# Mutating a minibinder against a Streptomyces carbohydrate-binding module protein

The target is a Streptomyces protein annotated as containing a putative carbohydrate-binding module of glycosyl hydrolase family 98. The sequence used here may represent a single domain.

Target sequence: MSRARAVAACAVTAAAITLGGACGGGTSGPGPTRTVTATAPTVTVTAGGTSETTGESAQSRYLNELDPLTATEGIDTGTAEINGTGFARSVTLACNAAGPVNSAEYNLGRHWTTFTATAGLRDDSPTGGSLTFEVAVDGTRRFRETIRLGASREVRLDIRNALRLKLTVSYTGQDASSVYYGSWGDAQITGGKP

The site combines several strands with neighboring loops rich in small residues. The binder is an 84-residue helical miniprotein.

Starting binder: QSLVEKAVNGEITYDQFIRQLKQAIDKFRELKRIVRGGSHATKRDRFEYQFQLGVFRSIASDPASRGLPEEARRAVAEALRAIQ

Predicted complex (target, then binder):
């Protein structure tokens, strides 16, 4: 298919294409760069940081890039494998019977609209582990699930006008020798004001 | 809610509190030995050492510990000695 056809009105729009359609010519010529086409439209502006010019672009941040306002015990940031899926930008809270509740609290400043994460035990937690995951927005609990190793739950919450976000993981078993890792995979706030 | 508060509020028994705290103290002593032994400690060992250290400091500073019976308070005192 492609084939082609001579057409170029640029960029990528090809649509053509549909071809059926028309446009060969051509060579590989020269086009260096990718056609961009640049103009083509395209483009998605999510291309990295180039687009904060016309108006208010929504911003996003991973929570692992922020310092929490408070943290009860051990926070580990970075990659977490949850049920076989890797999440490169995660916040992980540790618990066991001796430290059965761990929380991290973040200032939202009323600048954001949406919180998302994948909640689940990090795969290096002890076999048979189970943790309760909670999210509170301005003190009101908006998510609570008890999840066992090998499972996960998607979290998506409206946080418009919210000042504070609190992630809590808790453990109710009796094991005080091992540590259970509750991860918020790719925990992210989005819709931020430029 | 700390382990001390769970015991004082009746969410776990005092015997459960003592057993769980002593398990944590035993593990902490092992981690302390590993971490103080130098370069053999893994990154996870150091993380878990810091986790238990924070737990014991939190337990020791919790005023609810005044509501514990004597044997449970002795376990708290043992945890305090372990972090020194």
């Amino acid at each position: 298919m492609s084939r082609a056809r001579a057409v170029a009105a640029c960029a990528v729009t090809a649509a053509a294409i549909t071809l059926g359609g028309a446009c060969g010519g051509g060579t590989s010529g020269p086009g260096p760069t990718r056609t961009v086409t640049a103009t083509a439209p395209t483009v998605t502006v999510t291309a990295g940081g180039t687009s904060e010019t016309t108006g208010e672009s929504a911003q996003s941040r991973y929570l692992n890039e922020l310092d929490p306002l408070t943290a009860t015990e051990g926070i580990d940031t970075g990659t977490a494998e949850i049920n076989g899926t890797g999440f490169a930008r995660s916040v992980t809270l540790a618990c066991n019977a001796a430290g059965p509740v761990n929380s991290a609290e973040y200032n939202l400043g009323r600048h954001w609209t949406t919180f998302t994460a994948t909640a689940g035990l990090r795969d290096d937690s002890p076999t048979g582990g189970s943790l309760t995951f909670e999210v509170a927005v301005d003190g009101t609990r908006r998510f609570r699930e008890t999840i066992r190793l090998g499972a996960s739950r998607e979290v998506r919450l409206d946080i418009r006008n919210a000042l504070r976000l609190k992630l809590t993981v808790s453990y109710t078993g009796q094991d005080a020798s091992s540590v259970y890792y509750g991860s918020w995979g790719d925990a992210q706030i989005t819709g931020g004001k430029p | 809610q700390s382990l001390v508060e769970k015991a004082v509020n009746g969410e776990i028994t005092y015997d459960q509190f003592i057993r769980q705290l002593k398990q944590a103290i035993d593990k902490f002593r092992e981690l302390k030995r590993i971490v103080r032994g130098g370069s053999h400690a893994t990154k996870r060992d150091r993380f878990e050492y810091q986790f238990q250290l924070g737990v014991f400091r939190s337990i020791a500073s919790d005023p609810a510990s005044r509501g514990l019976p004597e044997e449970a308070r002795r376990a708290v005192a043992e945890a305090l000695r372990a972090i020194q």

All structures and effects on binding described here come from a structure prediction model, not from experiments.

At the start, binder helix 3 lays F47 and F51 across the target surface around A94, with R44 and E48 near target Y181 and V55 against target A98 and G99. Helix 2 meets the target loop from Q174 to S177, and helix 1 reaches target A98 and P100. This design is the first lead, and every mutation is in the binder.

## Step 1: positions 47 and 51

Two mutations go into helix 3: F to H at position 47 and F to N at position 51. F47 rests on target G74, I75, D76, A94 and Y181, while F51 covers target E73, A94, C95, N96 and V179.

Predicted binding is much weaker, and the starting design stays. The model cannot place the variant reliably, so there are no new contacts to read. Polar side chains probably cover this patch poorly compared with two phenyl rings, though the two effects cannot be separated.

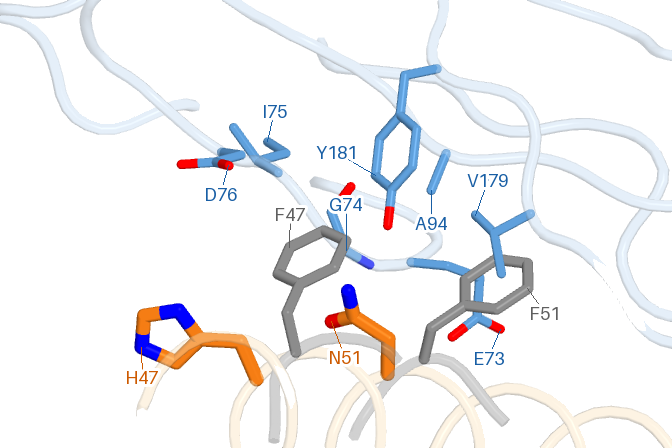
F to H at position 47 and F to N at position 51, overlaid on the earlier pose, with old side chains gray, new ones orange, and target residues including I75, A94, V179 and Y181 blue. These views use one predicted model apiece and draw its polar contacts as dashes; the description keeps to bonds found in a majority of the models.

## Step 2: positions 23 and 51

This step pairs Q to I at position 23 with F to L at position 51. Q23, on helix 2, touches target A176 and hydrogen bonds to its backbone. F51 lies on the patch around target C95.

The variant scores far below the current lead and is dropped, with no dependable binding position found. Isoleucine cannot make a side-chain hydrogen bond, and leucine, although hydrophobic, lacks a broad flat ring. Either loss could be responsible.

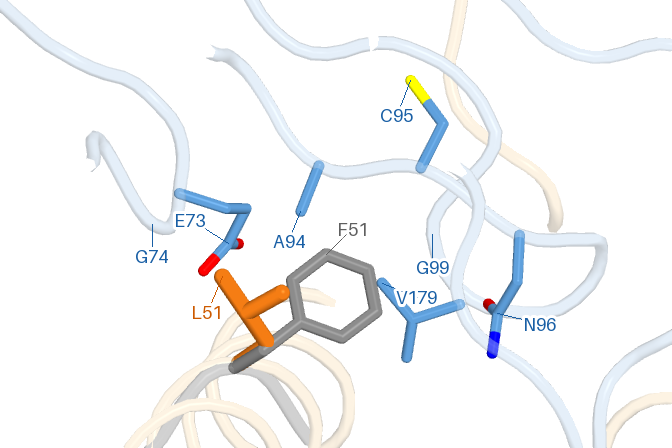
F to L at position 51, overlaid on the earlier pose beside target A94, C95, N96 and V179.

## Step 3: position 28

The mutation is F to H at position 28, a helix 2 residue with no consistent target contact.

The modelled interface improves, and the H28 variant becomes the current lead. Histidine makes no lasting contact either, but binder R57 gains a salt bridge to target E73. A subtle adjustment between the helices is possible, although the contacts do not establish the cause.

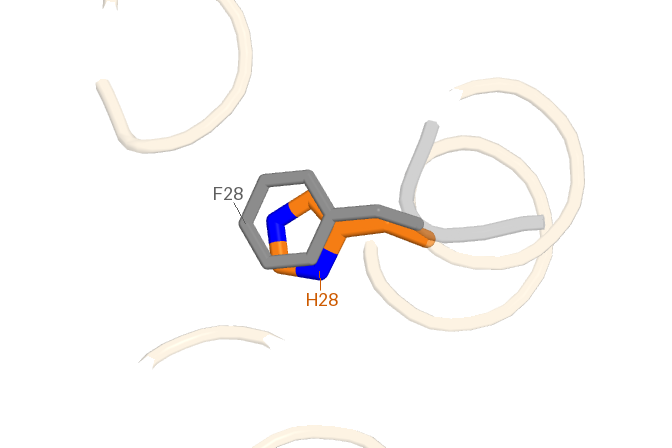
F to H at position 28, with no target residue near enough to draw.

## Step 4: position 40

Next is H to G at position 40, in a binder loop, where the histidine has no regular partner on the target.

Predicted binding is essentially unchanged, and H40 stays. Glycine also finds no partner, which suggests that this side chain matters little to the interface.

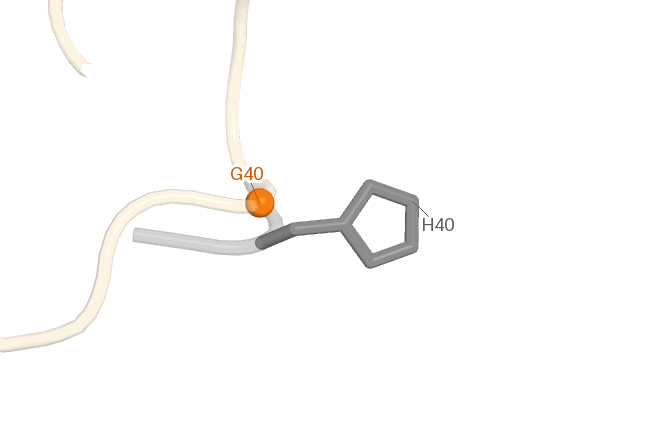
H to G at position 40, with no target residue in drawing range.

## Step 5: positions 27 and 51

K to N at position 27 comes with F to G at position 51. K27, on helix 2, leans against target S177. In the current lead, F51 contacts target A94, C95, N96 and V179.

By the model, this variant is far less likely to bind, and it is discarded. Its placement on the target is uncertain. Removing the whole ring plausibly leaves a hole in the interface, and glycine also tends to destabilize helices. All three variants lacking F51 fare very badly, but each carries a second mutation.

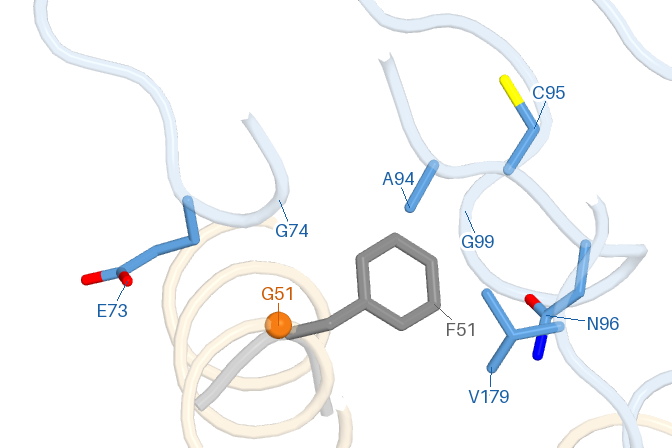
F to G at position 51, superposed on the earlier pose near target A94, C95, N96 and V179.

## Step 6: positions 1 and 54

The mutations are Q to M at position 1 and G to Y at position 54. The terminal Q1 grazes target P100 and V101, and G54, on helix 3, just reaches target E73.

The modelled interface deteriorates sharply, so neither is kept. M1 brushes target P100, and Y54 only skims target E73 and N102. The binder shifts: its K6 leaves target P100 and its Q23 loses target A176, while new contacts include a salt bridge from binder K43 to target D76. A bulky ring in place of glycine may push the binder out of position, though that mutation is not tested alone.

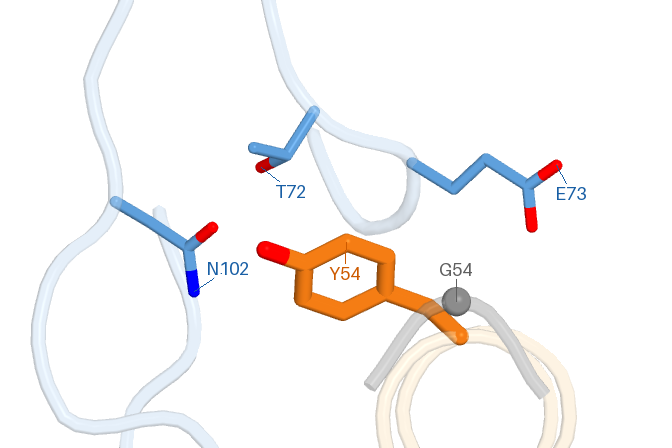
G to Y at position 54, with target T72, E73 and N102.

## Step 7: positions 48 and 55

Two helix 3 side chains are shortened: E to D at position 48 and V to A at position 55. E48 touches target V179 and Y181, hydrogen bonding to the latter, and V55 sits against target A98 and G99.

The variant scores level with the current lead and is not adopted. D48 keeps V179 and the hydrogen bond, while A55 retains only A98. The pose moves, with binder K6 trading target P100 for hydrogen bonds to the backbone of target T172 and G173, and binder Q23 losing its bond to target A176. Gains and losses may roughly cancel.

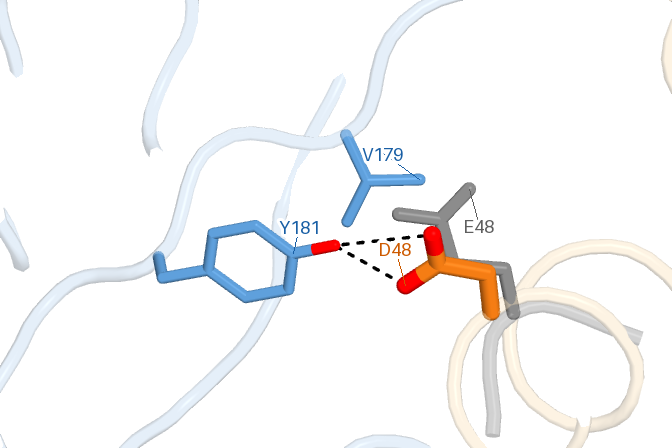
E to D at position 48, beside target V179 and Y181.

## Step 8: position 27

Here the change is K to S at position 27, where lysine lies against target S177.

Predicted binding holds steady, and the current lead keeps K27. Serine still touches S177 and adds a hydrogen bond to its backbone. That bond may gain little because it replaces similar bonds to water.

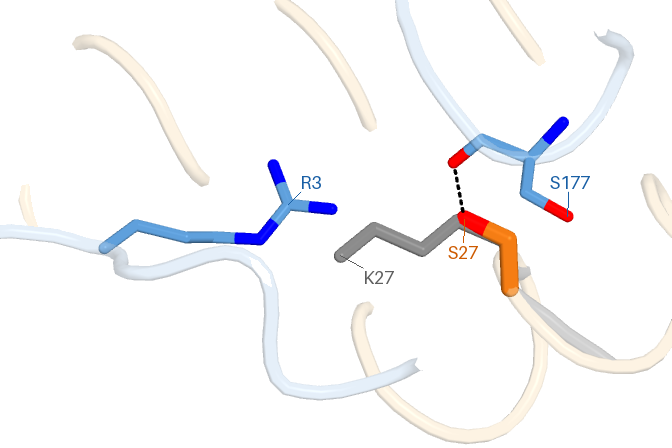
K to S at position 27, with the old binder overlaid on the new pose near target R3 and S177.

## Step 9: position 24

This step makes A to E at position 24, on helix 2. The alanine has only glancing contact with target A98 and A176.

The result is far inferior by the score, and A24 remains. No reliable pose emerges. A likely explanation is that glutamate crowds the space between two target loops and brings a charge beside alanines that cannot compensate for it.

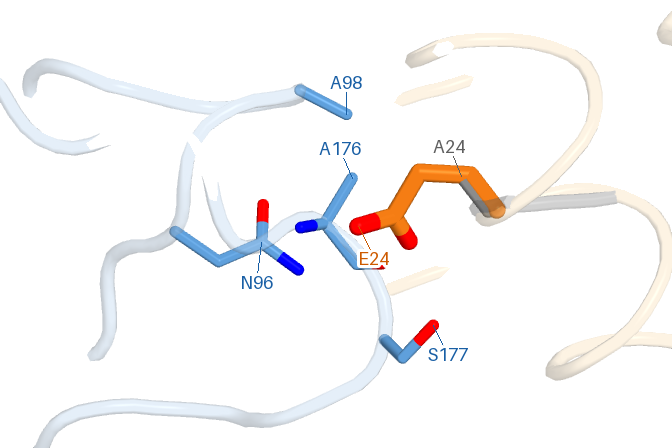
A to E at position 24, overlaid on the earlier pose among target N96, A98, A176 and S177.

## Step 10: position 47

F to M at position 47 replaces the ring that contacts target G74, I75, D76, A94 and Y181.

Predicted binding is much weaker, so F47 stays. Methionine keeps most of those neighbors but exchanges A94 for target T92. Binder K43 gains a salt bridge to target D76, and binder R44 hydrogen bonds to Y181 while approaching the like charge of target R122. This single mutation isolates the importance of F47. A flexible chain probably cannot reproduce the fit of a rigid ring against the strand and Y181.

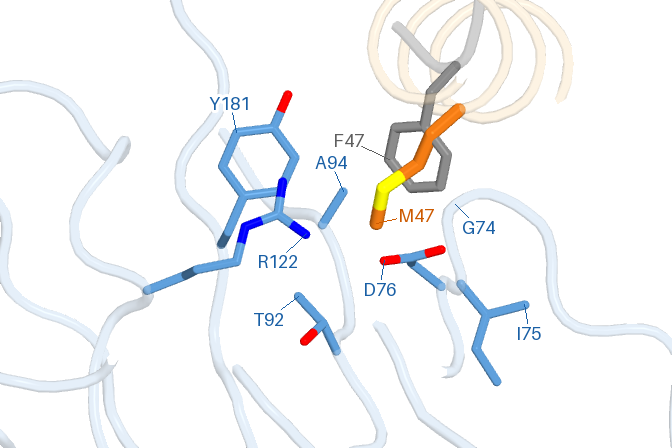
F to M at position 47, with target G74, I75, D76, T92, A94, R122 and Y181.

## Step 11: positions 20 and 48

Q to I at position 20 is combined with E to D at position 48. Q20, on helix 2, touches target A97 and hydrogen bonds to the backbone of target Q174. E48 contacts target V179 and Y181, with a hydrogen bond to the tyrosine.

The variant scores above the current lead and replaces it, carrying I20 and D48 forward with H28. I20 gives up the backbone bond and nestles against target A97, A98 and Q174. D48 retains V179 and its bond to Y181, and binder R44 adds another bond to that tyrosine. A branched hydrophobic side chain plausibly suits the two alanine methyl groups, but the gain can be assigned only to the pair of mutations.

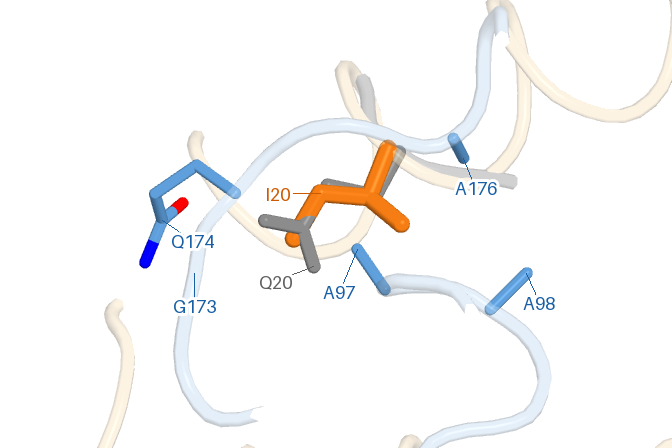
Q to I at position 20, with target A97, A98, G173, Q174 and A176.

## Step 12: position 50

The mutation is Q to N at position 50, a helix 3 residue in marginal contact with target E73.

The modelled interface is no better or worse, and Q50 is retained. Asparagine likewise only grazes E73. The salt bridge from binder R57 to E73 disappears without evident cost, suggesting that it is dispensable.

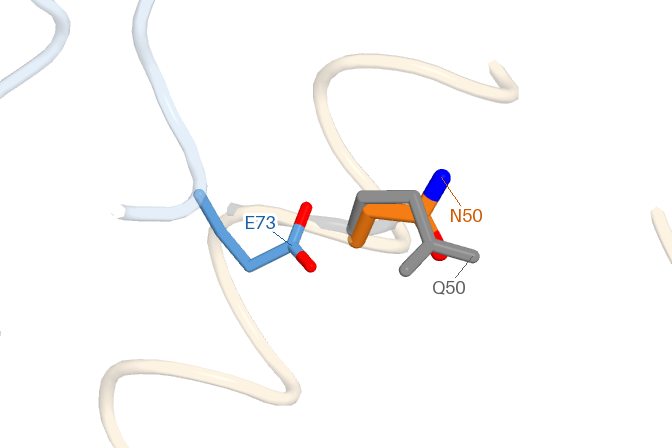
Q to N at position 50, next to target E73.

## Step 13: position 44

Next comes R to K at position 44, on helix 3. The arginine lies against target D124 and Y181, forms a salt bridge with D124, and hydrogen bonds to both Y181 and the D124 backbone.

The variant is about as likely to bind, by the model, and R44 stays. Lysine keeps both neighbors and the Y181 bond but loses the salt bridge and backbone bond. Those links to D124 apparently add little.

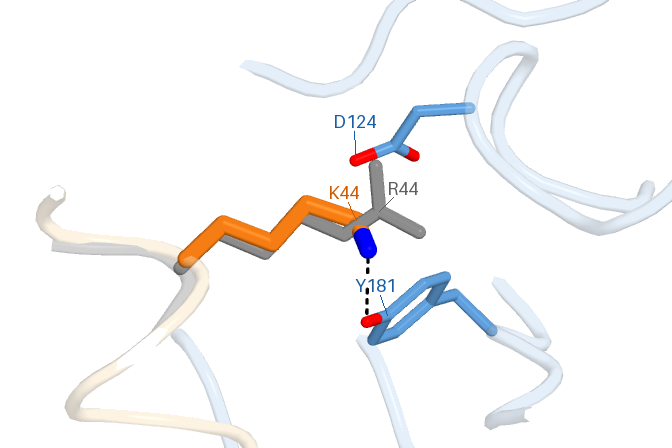
R to K at position 44, with target D124 and Y181.

## Step 14: positions 6 and 50

K to I at position 6 accompanies Q to R at position 50. K6, on helix 1, rests against target P100, and Q50 brushes target E73.

Predicted binding is much the same, and neither mutation is carried forward. I6 preserves the proline contact, which probably needs only a stretch of hydrocarbon. R50 forms a salt bridge with E73 as binder R57 loses its own, so one charge pair seems simply to replace another.

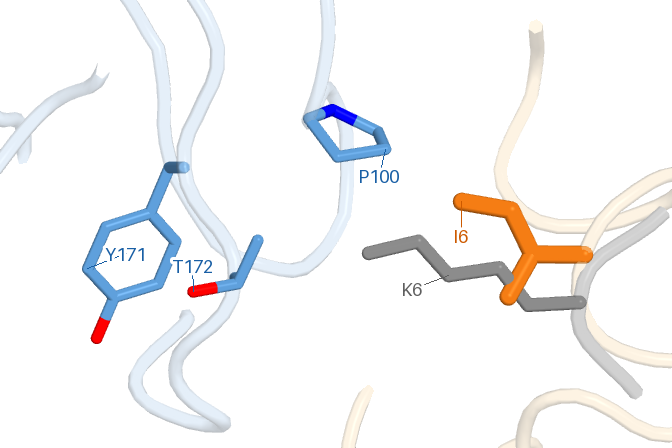
K to I at position 6, with target P100, Y171 and T172.

## Step 15: position 50

Q to H at position 50 again alters the glutamine at the fringe of target E73.

The score shows no real difference, leaving the current lead in place. Histidine makes similarly faint contact with E73. With asparagine, arginine and histidine all tolerated, this position appears peripheral.

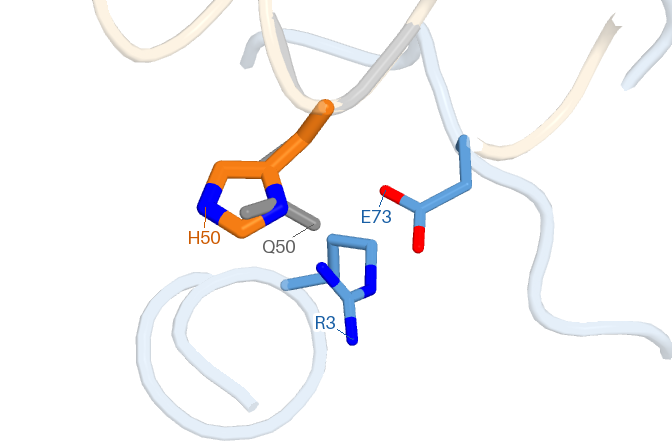
Q to H at position 50, near target R3 and E73.

## Step 16: positions 27 and 44

The mutations are K to Y at position 27 and R to I at position 44. K27 touches target S177, while R44 makes its polar links to target D124 and Y181.

This variant scores on a par with the current lead, which stands. Y27 spreads over target S177, S178 and V179, whereas I44 hardly reaches target R122, D124 and Y181. Binder Q52 gains a hydrogen bond to target N96, and binder I20 loses target Q174. Both positions may be permissive, or the tyrosine's wider contact may offset losing arginine.

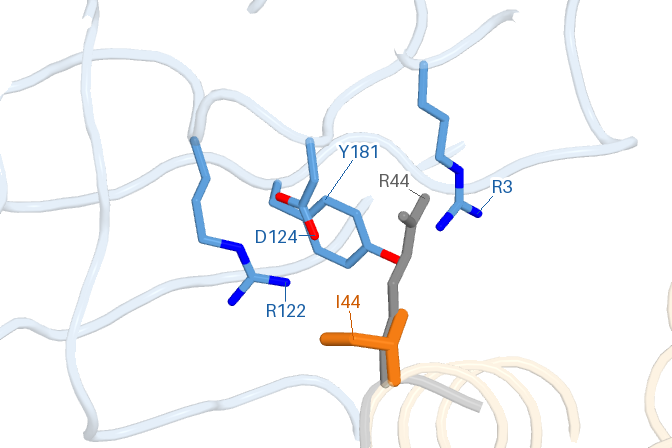
R to I at position 44, with target R3, R122, D124 and Y181.

## Step 17: positions 48 and 59

D to E at position 48 is paired with I to L at position 59, both on helix 3. D48 touches target V179 and hydrogen bonds to target Y181, and I59 lightly meets target A98.

Predicted binding hardly moves, so the current lead is unchanged. E48 keeps those interactions and also lies against Y181, while binder R44 loses its bond to that residue. L59 has no persistent target contact. Either acid seems adequate at position 48, perhaps because both reach the tyrosine.

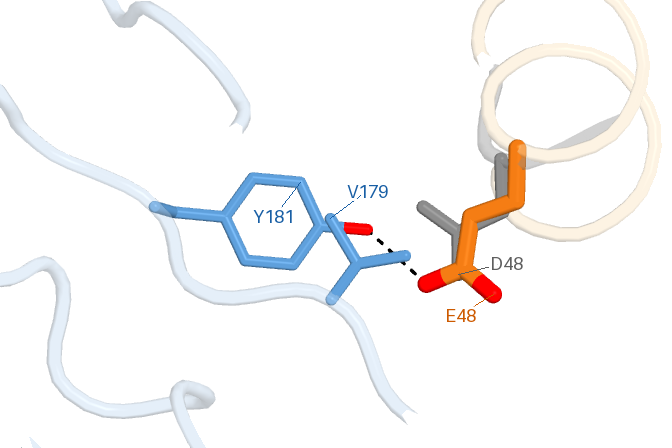
D to E at position 48, beside target V179 and Y181.

## Step 18: position 24

A to W at position 24 replaces the methyl group that sits just within reach of target A98 and A176.

The modelled interface deteriorates, and A24 is kept. Tryptophan presses against A98 and no longer reaches A176. The setback is smaller than with glutamate, consistent with a confined space that tolerates bulk poorly and charge even less.

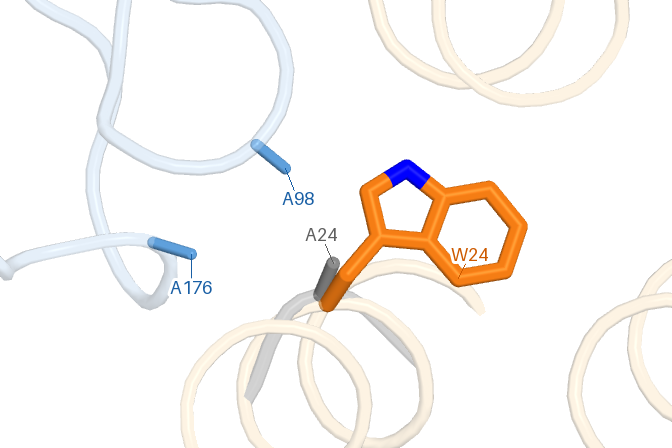
A to W at position 24, with target A98 and A176.

## The resulting design

The best design is the lead from step 11, which scores far above the start and has a confidently predicted interface. It carries Q to I at position 20, F to H at position 28 and E to D at position 48.

Final binder: QSLVEKAVNGEITYDQFIRILKQAIDKHRELKRIVRGGSHATKRDRFDYQFQLGVFRSIASDPASRGLPEEARRAVAEALRAIQ

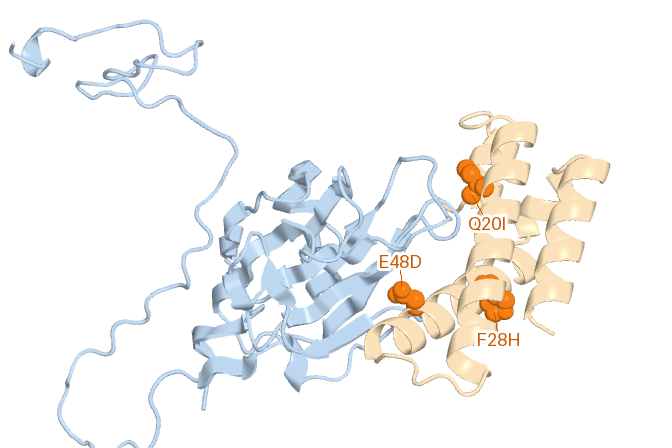
The whole final complex, with the target pale blue, the binder pale orange, and side chains that differ from the start as orange spheres.

## What this target wants from a binder

The predictions favor two phenylalanines on one face of a helix, covering the target surface around A94, V179 and Y181. The case for binder F47 is direct, since even methionine is a poor substitute. The case for F51 is consistent but rests on paired mutations.

Around that core, the best-scoring arrangement has hydrophobic I20 against target A97 and A98, together with an acid at position 48 that hydrogen bonds to target Y181. It also retains Q23 against the backbone of target A176. Histidine is preferred to phenylalanine at position 28 for reasons the contacts leave open. Binder positions 6, 27, 40, 44 and 50 accept the alternatives tried, and salt bridges to target E73 and D124 appear optional.

The predictions argue against replacing either central ring with a polar, smaller or flexible side chain, and against bulk or negative charge at position 24, where alanine does best. Less certainly, they also favor keeping position 54 small.